Scientist: The target is a bacterial methyltransferase FkbM domain-containing protein: MTIDAYLAGERIAATRVRFVKIDVEGFEFEVIRGMPLVLEARPLVVTEFSPVYMRRSGVDPAGFLWFFGSRGYRPYRIRHRALTRVEPRELEVSVTNENVFWKE

The starting nanobody binder, numbered sequentially, is: DVQLVESGGGSVQAGGSLRLSCAASGKTSSIIVLGWFRQAPGKEREGVAAGNTRGGSTYYADSVKGRFTVSLDNAENTVYLQMNSLKPEDTALYYCAAEVLYGGGGNPETFYDYWGQGTQVTVSS

This is the structural model for those sequences.
């Protein structure tokens, strides 16, 4: 069941969702593809991002970044107690696992 | 199903311009993103530009920002790529791609469900 389908079944408007944290240990791709209506409402989204793990799981890190970027999202990380914009290329070539904050 | 047909490719000297078109047909109302990708011989396929049909946002690879412009014509179900100040490094086979709402047929790594056959762009020095 997708998140969009769940909200529809509960009669909850997608526009009421303002924050999404995805912590599904490798299923991030399947989750985000199931929530296009939620994403159109531009909530803050938090995902784990690990290019090494993604490639092992058959997910292209560049494609993951492009998914958000093509929808108007930009990636941020916490630095110095604030969200700091990070370039997608820096994330794509990273060898670490980090939480990425997606917002407009 | 969605079908995508690219056109507008060709040969041009460096510094020149080309405009690519991609006509979508079929269940086009389900399309939420239309994008352009390219692949040069011996290189991995890379994203070039994309447009969101719902909110109008656009996204560009760093290598083409300021030179390429993606635009959508909803009445014609067509996406365009205006390519200016072309460089030899832009030589590639250019693909149109579509993501559909709740689609499941595309390459998971790129999140795009439908792909065109490609149109060749060759930029000579």
């Amino acid at each position: 069941m997708t998140i969009d389908a769940y909200l529809a079944g509960e009669r909850i408007a997608a526009t009421r969702v303002r924050f999404v944290k995805i912590d599904v240990e490798g299923f991030e791709f399947e989750v985000i593809r199931g929530m296009p209506l939620v994403l159109e409402a531009r909530p803050l989204v938090v995902t784990e991002f690990s290019p090494v793990y993604m490639r092992r799981s058959g997910v292209d890190p560049a494609g993951f970044l492009w998914f958000f970027g093509s929808r108007g999202y930009r990636p941020y990380r916490i630095r110095h107690r604030a969200l700091t914009r990070v370039e997608p290329r820096e994330l794509e070539v990273s060898v670490t696992n980090e939480n990425v904050f997606w917002k407009e | 199903d969605v079908q995508l047909v690219e056109s507008g490719g060709g040969s041009v000297q460096a510094g020149g311009s080309l405009r690519l078109s991609c006509a979508a047909s079929g269940k086009t109302s389900s399309i939420i993103v239309l994008g352009w990708f390219r692949q040069a011989p011996g290189k991995e396929r890379e994203g070039v530009a994309a447009g969101n049909t719902r909110g109008g946002s656009t996204y560009y690879a760093d290598s083409v920002k300021g030179r390429f412009t993606v635009s959508l014509d909803n009445a014609e179900n067509t996406v365009y790529l205006q390519m200016n100040s072309l460089k030899p490094e832009d030589t590639a086979l250019y693909y149109c791609a579509a993501e559909v709402l709740y689609g499941g047929g595309g390459n998971p790594e790129t999140f795009y469900d439908y792909w065109g056959q490609g149109t060749q762009v060759t930029v000579s020095s």

Colleague: All structures and outcomes here are computed predictions, with no experiments behind them.

Scientist: Would changing binder tyrosine 59 to lysine, glycine 103 to isoleucine and proline 108 to tyrosine strengthen the grip?

Colleague: No, the predicted grip weakens. In CDR2, Tyr59 lies against target Trp66, Gly69, Ser70 and Arg74. In CDR3, Gly103 grazes target Arg33 and Pro108 meets target Phe29. The variant cannot be placed reliably, so its contacts are unknown, though lysine beside an arginine may be unfavorable.

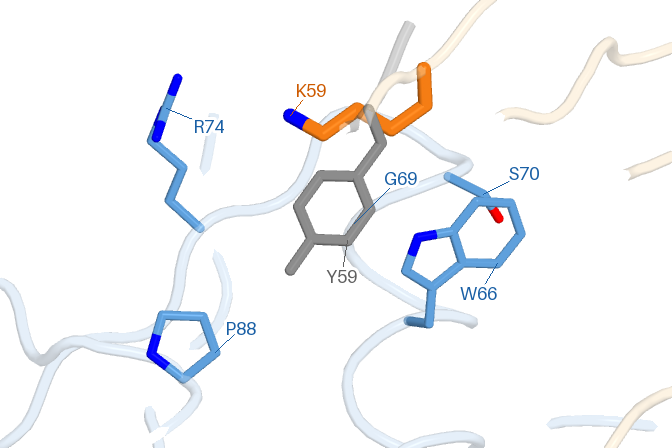
Tyrosine 59 to lysine near target Trp66 and Arg74, with the old side chain gray, the new orange and target residues blue. Only one of the repeated predictions is pictured each time, with dashes for its possible hydrogen bonds; only those that persist from model to model count as bonds in the text.

Scientist: How would phenylalanine 111 to glutamine and tyrosine 112 to threonine change the interaction?

Colleague: They would likely weaken it. Both sit in CDR3. Phe111 nestles among the target's helical residues Phe29, Ile32, Arg33, Gly63, Phe64 and Phe67, while Tyr112 touches and hydrogen-bonds to target Trp66. No dependable pose emerges, plausibly because smaller polar groups cover this largely hydrophobic surface poorly.

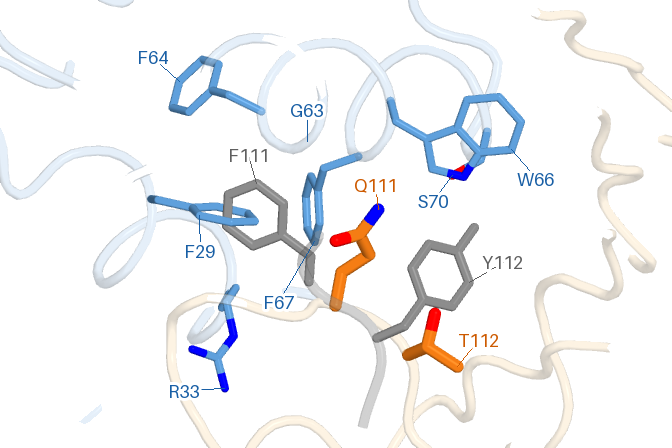
Phenylalanine 111 to glutamine and tyrosine 112 to threonine, with target Phe29, Trp66 and Phe67.

Scientist: Is the interaction likely to be reinforced by glycine 103 to tyrosine and glycine 104 to leucine?

Colleague: No, likely undermined. These CDR3 glycines only brush target Arg33, and with bulky replacements the binder's position becomes uncertain. The loop may need glycine's flexibility or small size.

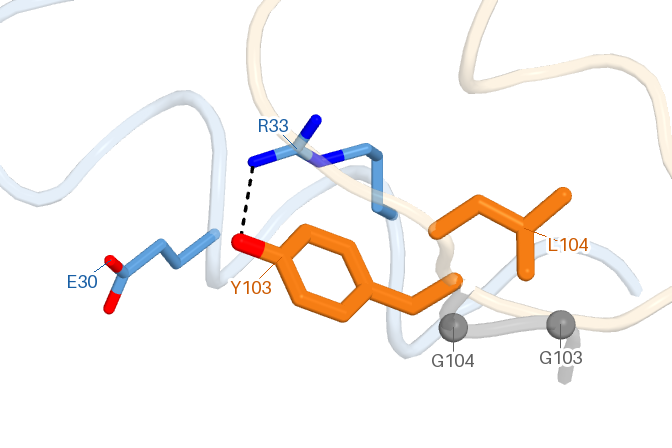
Glycine 103 to tyrosine and glycine 104 to leucine, near target Glu30 and Arg33.

Scientist: What is the expected effect of arginine 54 to serine and tyrosine 102 to serine?

Colleague: They are expected to diminish binding. Arg54 in CDR2 forms a salt bridge with target Glu40. Tyr102 in CDR3 hydrogen-bonds to target Asp4 and rests on target Pro36. Serine is probably too short for either role, and no clear arrangement results.

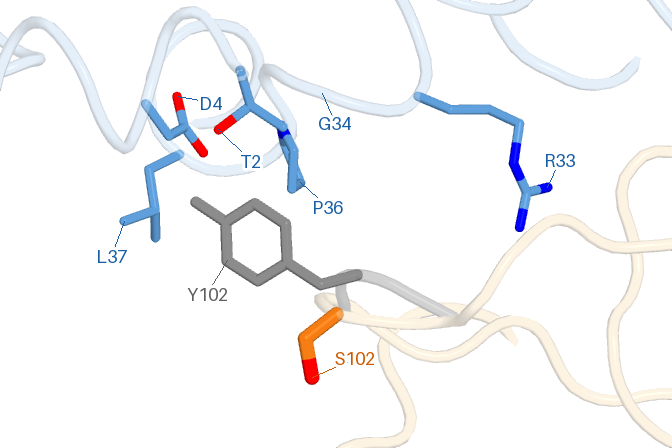
Tyrosine 102 to serine, overlaid on the earlier pose near target Asp4 and Pro36.

Scientist: Do asparagine 52 to valine, glycine 103 to alanine and tyrosine 112 to valine cost us anything?

Colleague: Yes, predicted binding drops, and the docking is unresolved. Asn52 in CDR2 only skims target Ser70 and Arg71, and Gly103 is similarly peripheral. Losing Tyr112's ring and hydrogen bond at target Trp66 is my main suspect, but it isn't isolated.

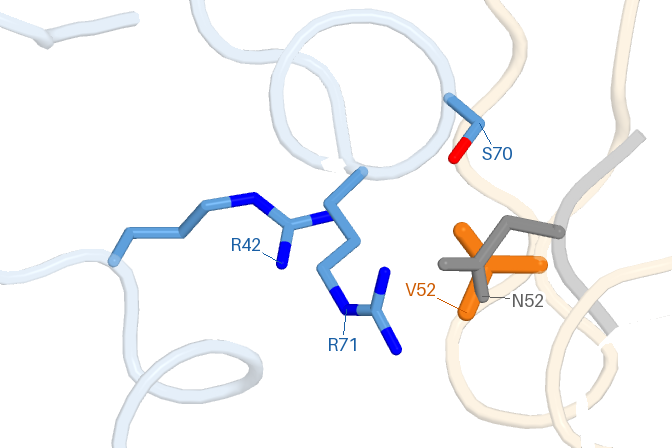
Asparagine 52 to valine, near target Ser70 and Arg71.

Scientist: With tyrosine 59 to histidine and phenylalanine 111 to glutamate, does the binder hold on differently?

Colleague: Yes, its modelled hold loosens, with no trustworthy pose. Histidine offers target Trp66 a smaller, more polar ring. Glutamate would bring charge among the target phenylalanines around Phe111, where shedding water is probably costly.

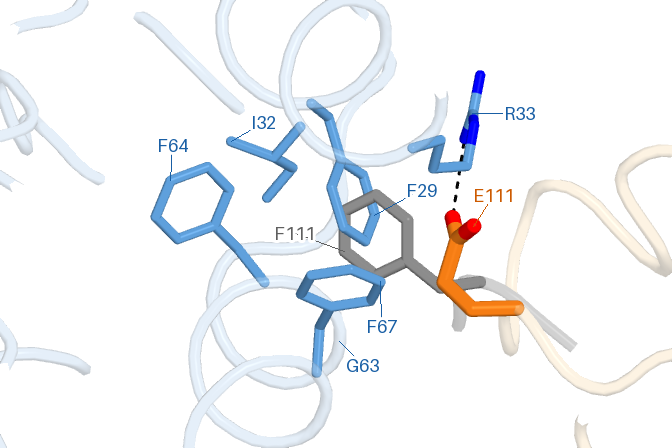
Phenylalanine 111 to glutamate, with target Phe29, Phe64 and Phe67.

Scientist: Would serine 57 to aspartate and aspartate 113 to glutamate strengthen the grip?

Colleague: No, it is predicted to weaken. Ser57 in CDR2 lightly touches target Ser70, Arg71 and Gly72, and Asp113 in CDR3 forms a salt bridge with target Arg33. Acids near arginines sound suitable, yet the variant has no reliable placement. The contacts don't explain this.

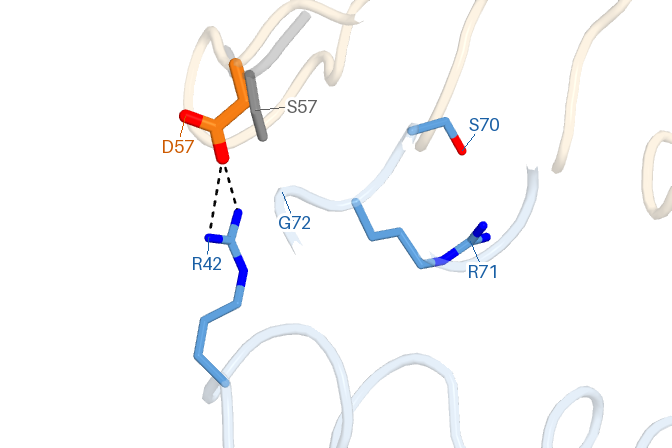
Serine 57 to aspartate, near target Ser70, Arg71 and Gly72.

Scientist: How would asparagine 52 to serine, glutamate 99 to valine and tyrosine 112 to alanine change things?

Colleague: They would likely weaken binding. Glu99 in CDR3 lies against target Phe67 and pairs with target Arg71. Valine cannot make that salt bridge, and alanine lacks Tyr112's ring. Either loss could account for the ill-defined complex, while Asn52 has little contact to lose.

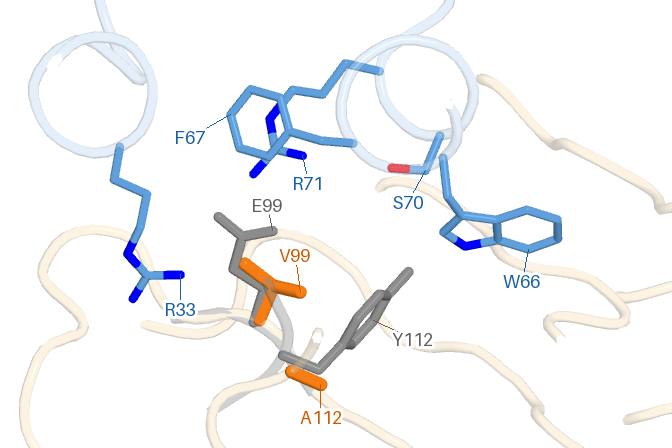
Glutamate 99 to valine and tyrosine 112 to alanine, overlaid on the earlier pose near target Trp66 and Arg71.

Scientist: Are glutamate 99 to leucine, tyrosine 102 to phenylalanine and phenylalanine 111 to methionine likely to reinforce the interaction?

Colleague: No, they likely undermine it, leaving the pose in doubt. They remove the charge facing target Arg71, the hydroxyl facing target Asp4 and the ring among the target phenylalanines. Hydrophobic character alone seems insufficient.

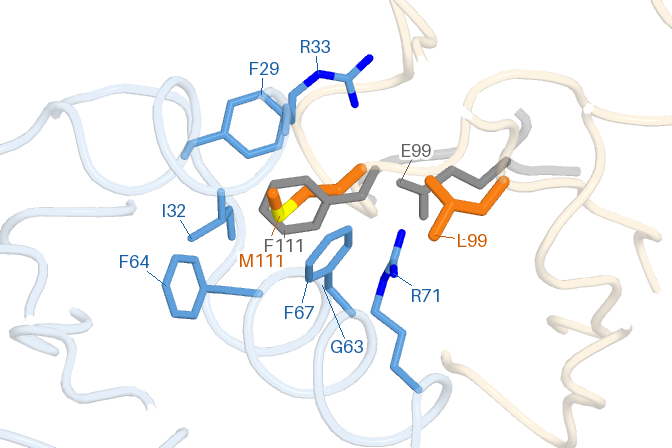
Phenylalanine 111 to methionine and glutamate 99 to leucine, with target Phe29, Phe67 and Arg71.

Scientist: What should we expect from tyrosine 59 to phenylalanine and glutamate 109 to lysine?

Colleague: Essentially no effect on predicted binding. Phe59 keeps tyrosine's contacts with target Trp66, Gly69, Ser70 and Arg74, suggesting the hydroxyl is dispensable. In CDR3, Glu109 rests against target Asp60, whereas Lys109 merely grazes it and target Gly58, so the opposite charge brings no evident gain. Binder Phe111 also loses target Ile32. The starting design remains the running best.

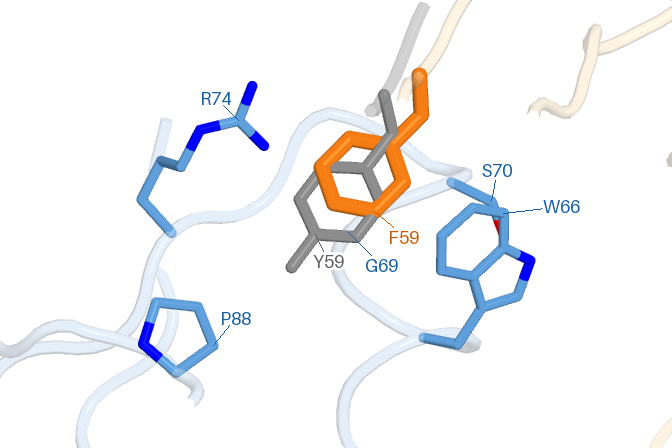
Tyrosine 59 to phenylalanine, with target Trp66, Gly69, Ser70 and Arg74.

Scientist: Is there a cost to tyrosine 102 to aspartate, phenylalanine 111 to arginine and tyrosine 112 to arginine?

Colleague: Yes, computed binding suffers, and no convincing complex forms. Three aromatic contacts give way to charges. Asp102 might repel target Asp4, while the arginines probably suit the surface around target Phe67 and Trp66 poorly.

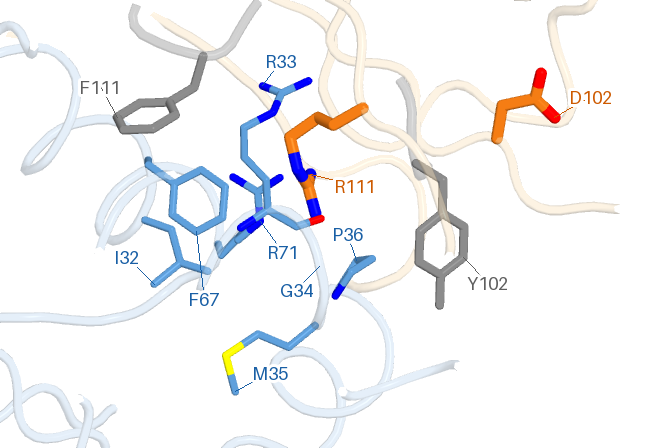
Phenylalanine 111 to arginine and tyrosine 102 to aspartate, overlaid on the earlier pose near target Arg33, Pro36 and Phe67.

Scientist: Do arginine 54 to lysine, tyrosine 59 to phenylalanine and phenylalanine 111 to methionine alter the hold?

Colleague: Yes, the predicted hold slips and the placement is unclear. Phe59 was tolerated earlier, which points toward the other edits. Lysine may pair less well with target Glu40, or flexible methionine may fit Phe111's hydrophobic site less snugly.

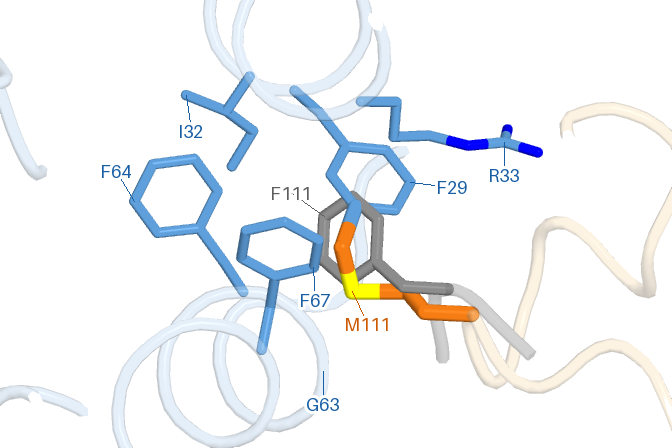
Phenylalanine 111 to methionine, with target Phe29, Phe64 and Phe67.

Scientist: Would alanine 50 to phenylalanine and phenylalanine 111 to leucine tighten the grip?

Colleague: No, the modelled grip weakens, without a settled pose. Ala50 in CDR2 already meets target Trp66, so a large ring may crowd it. Leucine also lacks Phe111's flat face for the target's aromatic cluster.

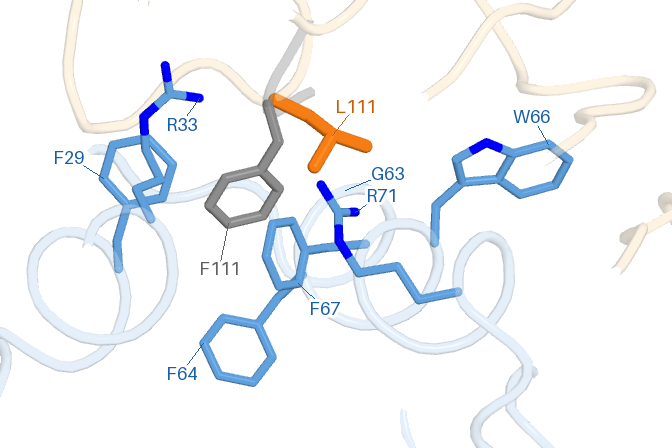
Phenylalanine 111 to leucine, overlaid on the earlier pose near target Phe29, Phe64 and Phe67.

Scientist: How would threonine 58 to glutamine and glutamate 99 to tryptophan affect the interaction?

Colleague: They would likely weaken it. Thr58 in CDR2 has no consistent target contact, while tryptophan replaces Glu99's salt bridge to target Arg71 with bulk. That seems the likelier reason the binder cannot be positioned with confidence.

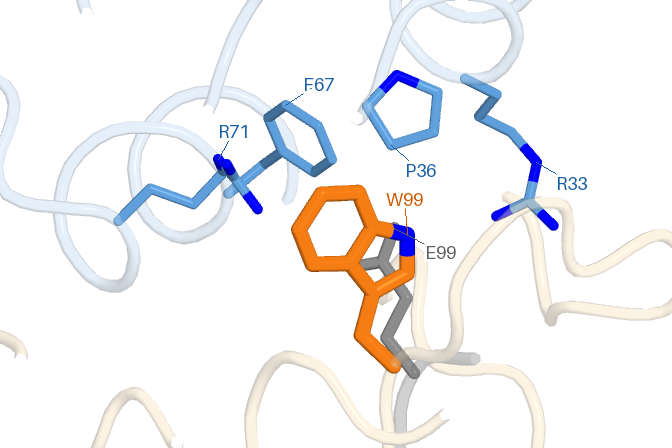
Glutamate 99 to tryptophan, near target Phe67 and Arg71.

Scientist: Is the interaction likely to be reinforced by valine 33 to histidine and serine 57 to leucine?

Colleague: Yes, likely reinforced. Val33 in CDR1 and Ser57 only skim the end of the target helix at Ser70 and Arg71. Now His33 and Leu57 both press against target Arg71, and Leu57 also meets target Gly72, although binder Tyr59 loses target Arg74. Arginine's long side chain offers surface that larger neighbors can plausibly cover. Both edits enter the running best.

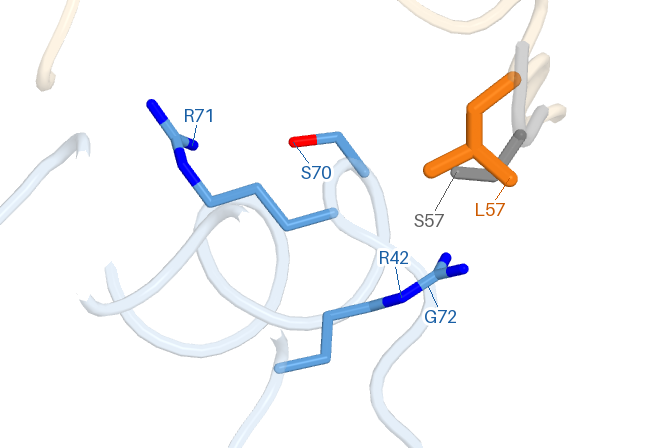
Serine 57 to leucine, with target Ser70, Arg71 and Gly72.

Scientist: What is the expected effect of asparagine 107 to serine and tyrosine 112 to glycine?

Colleague: Binding is expected to fall sharply against the new running best, with no credible pose. Asn107 in CDR3 just brushes target Phe29. Glycine removes the whole Tyr112 side chain from target Trp66 and may loosen the loop.

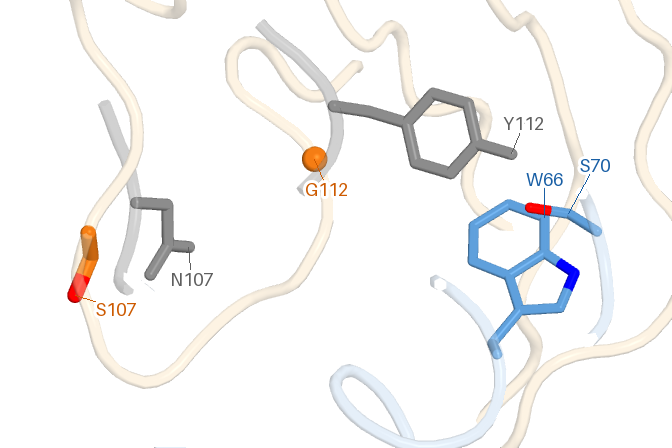
Tyrosine 112 to glycine and asparagine 107 to serine, with target Trp66 and Ser70.

Scientist: Do tyrosine 59 to serine and phenylalanine 111 to isoleucine cost us anything?

Colleague: Yes, a great deal of predicted binding, and the docking becomes unreliable. Serine probably cannot span target Trp66, Gly69 and Ser70 as Tyr59 does, and branched isoleucine may fit poorly among the target phenylalanines.

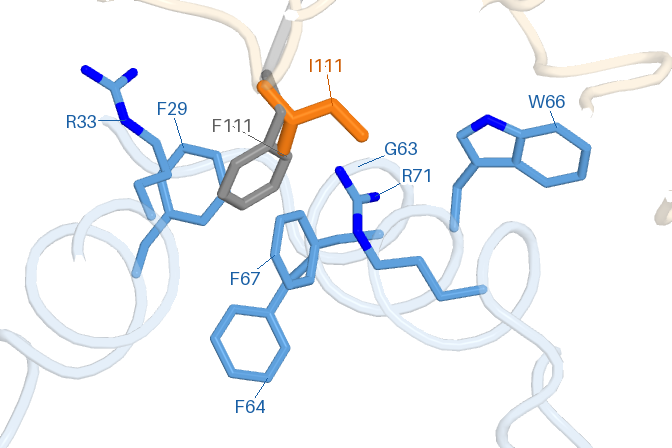
Phenylalanine 111 to isoleucine, with target Phe29, Phe64 and Phe67.

Scientist: With isoleucine 32 to tyrosine, alanine 50 to valine and glycine 106 to serine, does the binder hold on differently?

Colleague: Yes, it is predicted to hold far better. In CDR1, Ile32 only grazes target Pro36, whereas Tyr32 lies against target Pro36, Glu40 and Arg71 and hydrogen-bonds to Glu40. Val50 keeps alanine's contact with target Trp66. In CDR3, Ser106 lightly touches target Phe29 as well as Arg33, which glycine already skimmed.

Elsewhere, binder Tyr102 gains target Gly34, Pro108 settles against target Phe29, and Glu109 makes a backbone hydrogen bond with target Gly58, while Phe111 loses target Ile32. Tyr32 looks the likeliest contributor, but the edits come together, and all three join the running best.

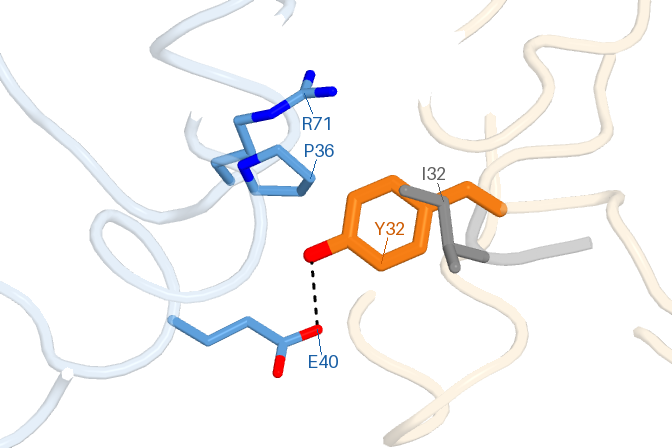
Isoleucine 32 to tyrosine, with target Pro36, Glu40 and Arg71.

Scientist: Would leucine 57 to valine, glycine 103 to serine and glycine 104 to phenylalanine strengthen the grip?

Colleague: No, the predicted grip is much weaker. Ser103 turns a glancing contact with target Arg33 into a backbone hydrogen bond, and Phe104 reaches target Thr2, Arg33 and Gly34, where glycine had no lasting contact. However, the shorter Val57 loses target Arg71, as does binder Tyr32, and Glu109's backbone bond disappears. Those losses seemingly outweigh the gains, even though binder Asp62 no longer sits near like-charged target Glu87.

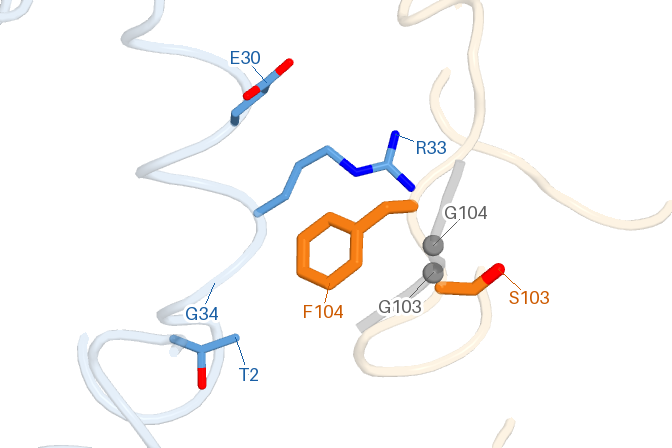
Glycine 104 to phenylalanine and glycine 103 to serine, with target Thr2, Arg33 and Gly34.

Scientist: Which design is best overall?

Colleague: The one carrying Tyr32, His33, Val50, Leu57 and Ser106. It is predicted to bind far better than the start, with a confidently modelled interface: DVQLVESGGGSVQAGGSLRLSCAASGKTSSIYHLGWFRQAPGKEREGVAVGNTRGGLTYYADSVKGRFTVSLDNAENTVYLQMNSLKPEDTALYYCAAEVLYGGGSNPETFYDYWGQGTQVTVSS

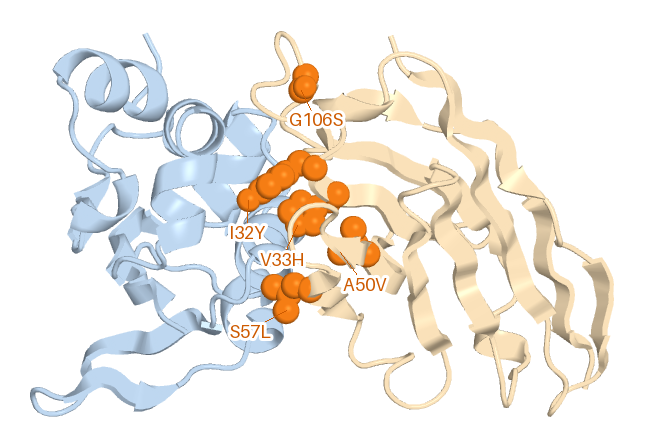
The final complex, with the target pale blue, the binder pale orange and the changed side chains as orange spheres.

Scientist: What does this target want from a binder?

Colleague: The predictions favor an aromatic core: binder Phe111 against target Phe29, Phe64 and Phe67, with target Trp66 surrounded by binder Tyr112, framework Phe37, a ring at 59 and a compact hydrophobic residue at 50.

Around it, they favor binder Glu99 pairing with target Arg71, Arg54 with target Glu40, and Tyr102 hydrogen-bonding to target Asp4. The predicted gains come with fuller coverage of target Arg71 by binder Tyr32, His33 and Leu57, with Tyr32 also bonding to target Glu40.

They disfavor shrinking or charging the core aromatics, removing Glu99's charge, and replacing binder glycines 103 and 104. Since every step combines edits, these preferences for individual positions remain inferences.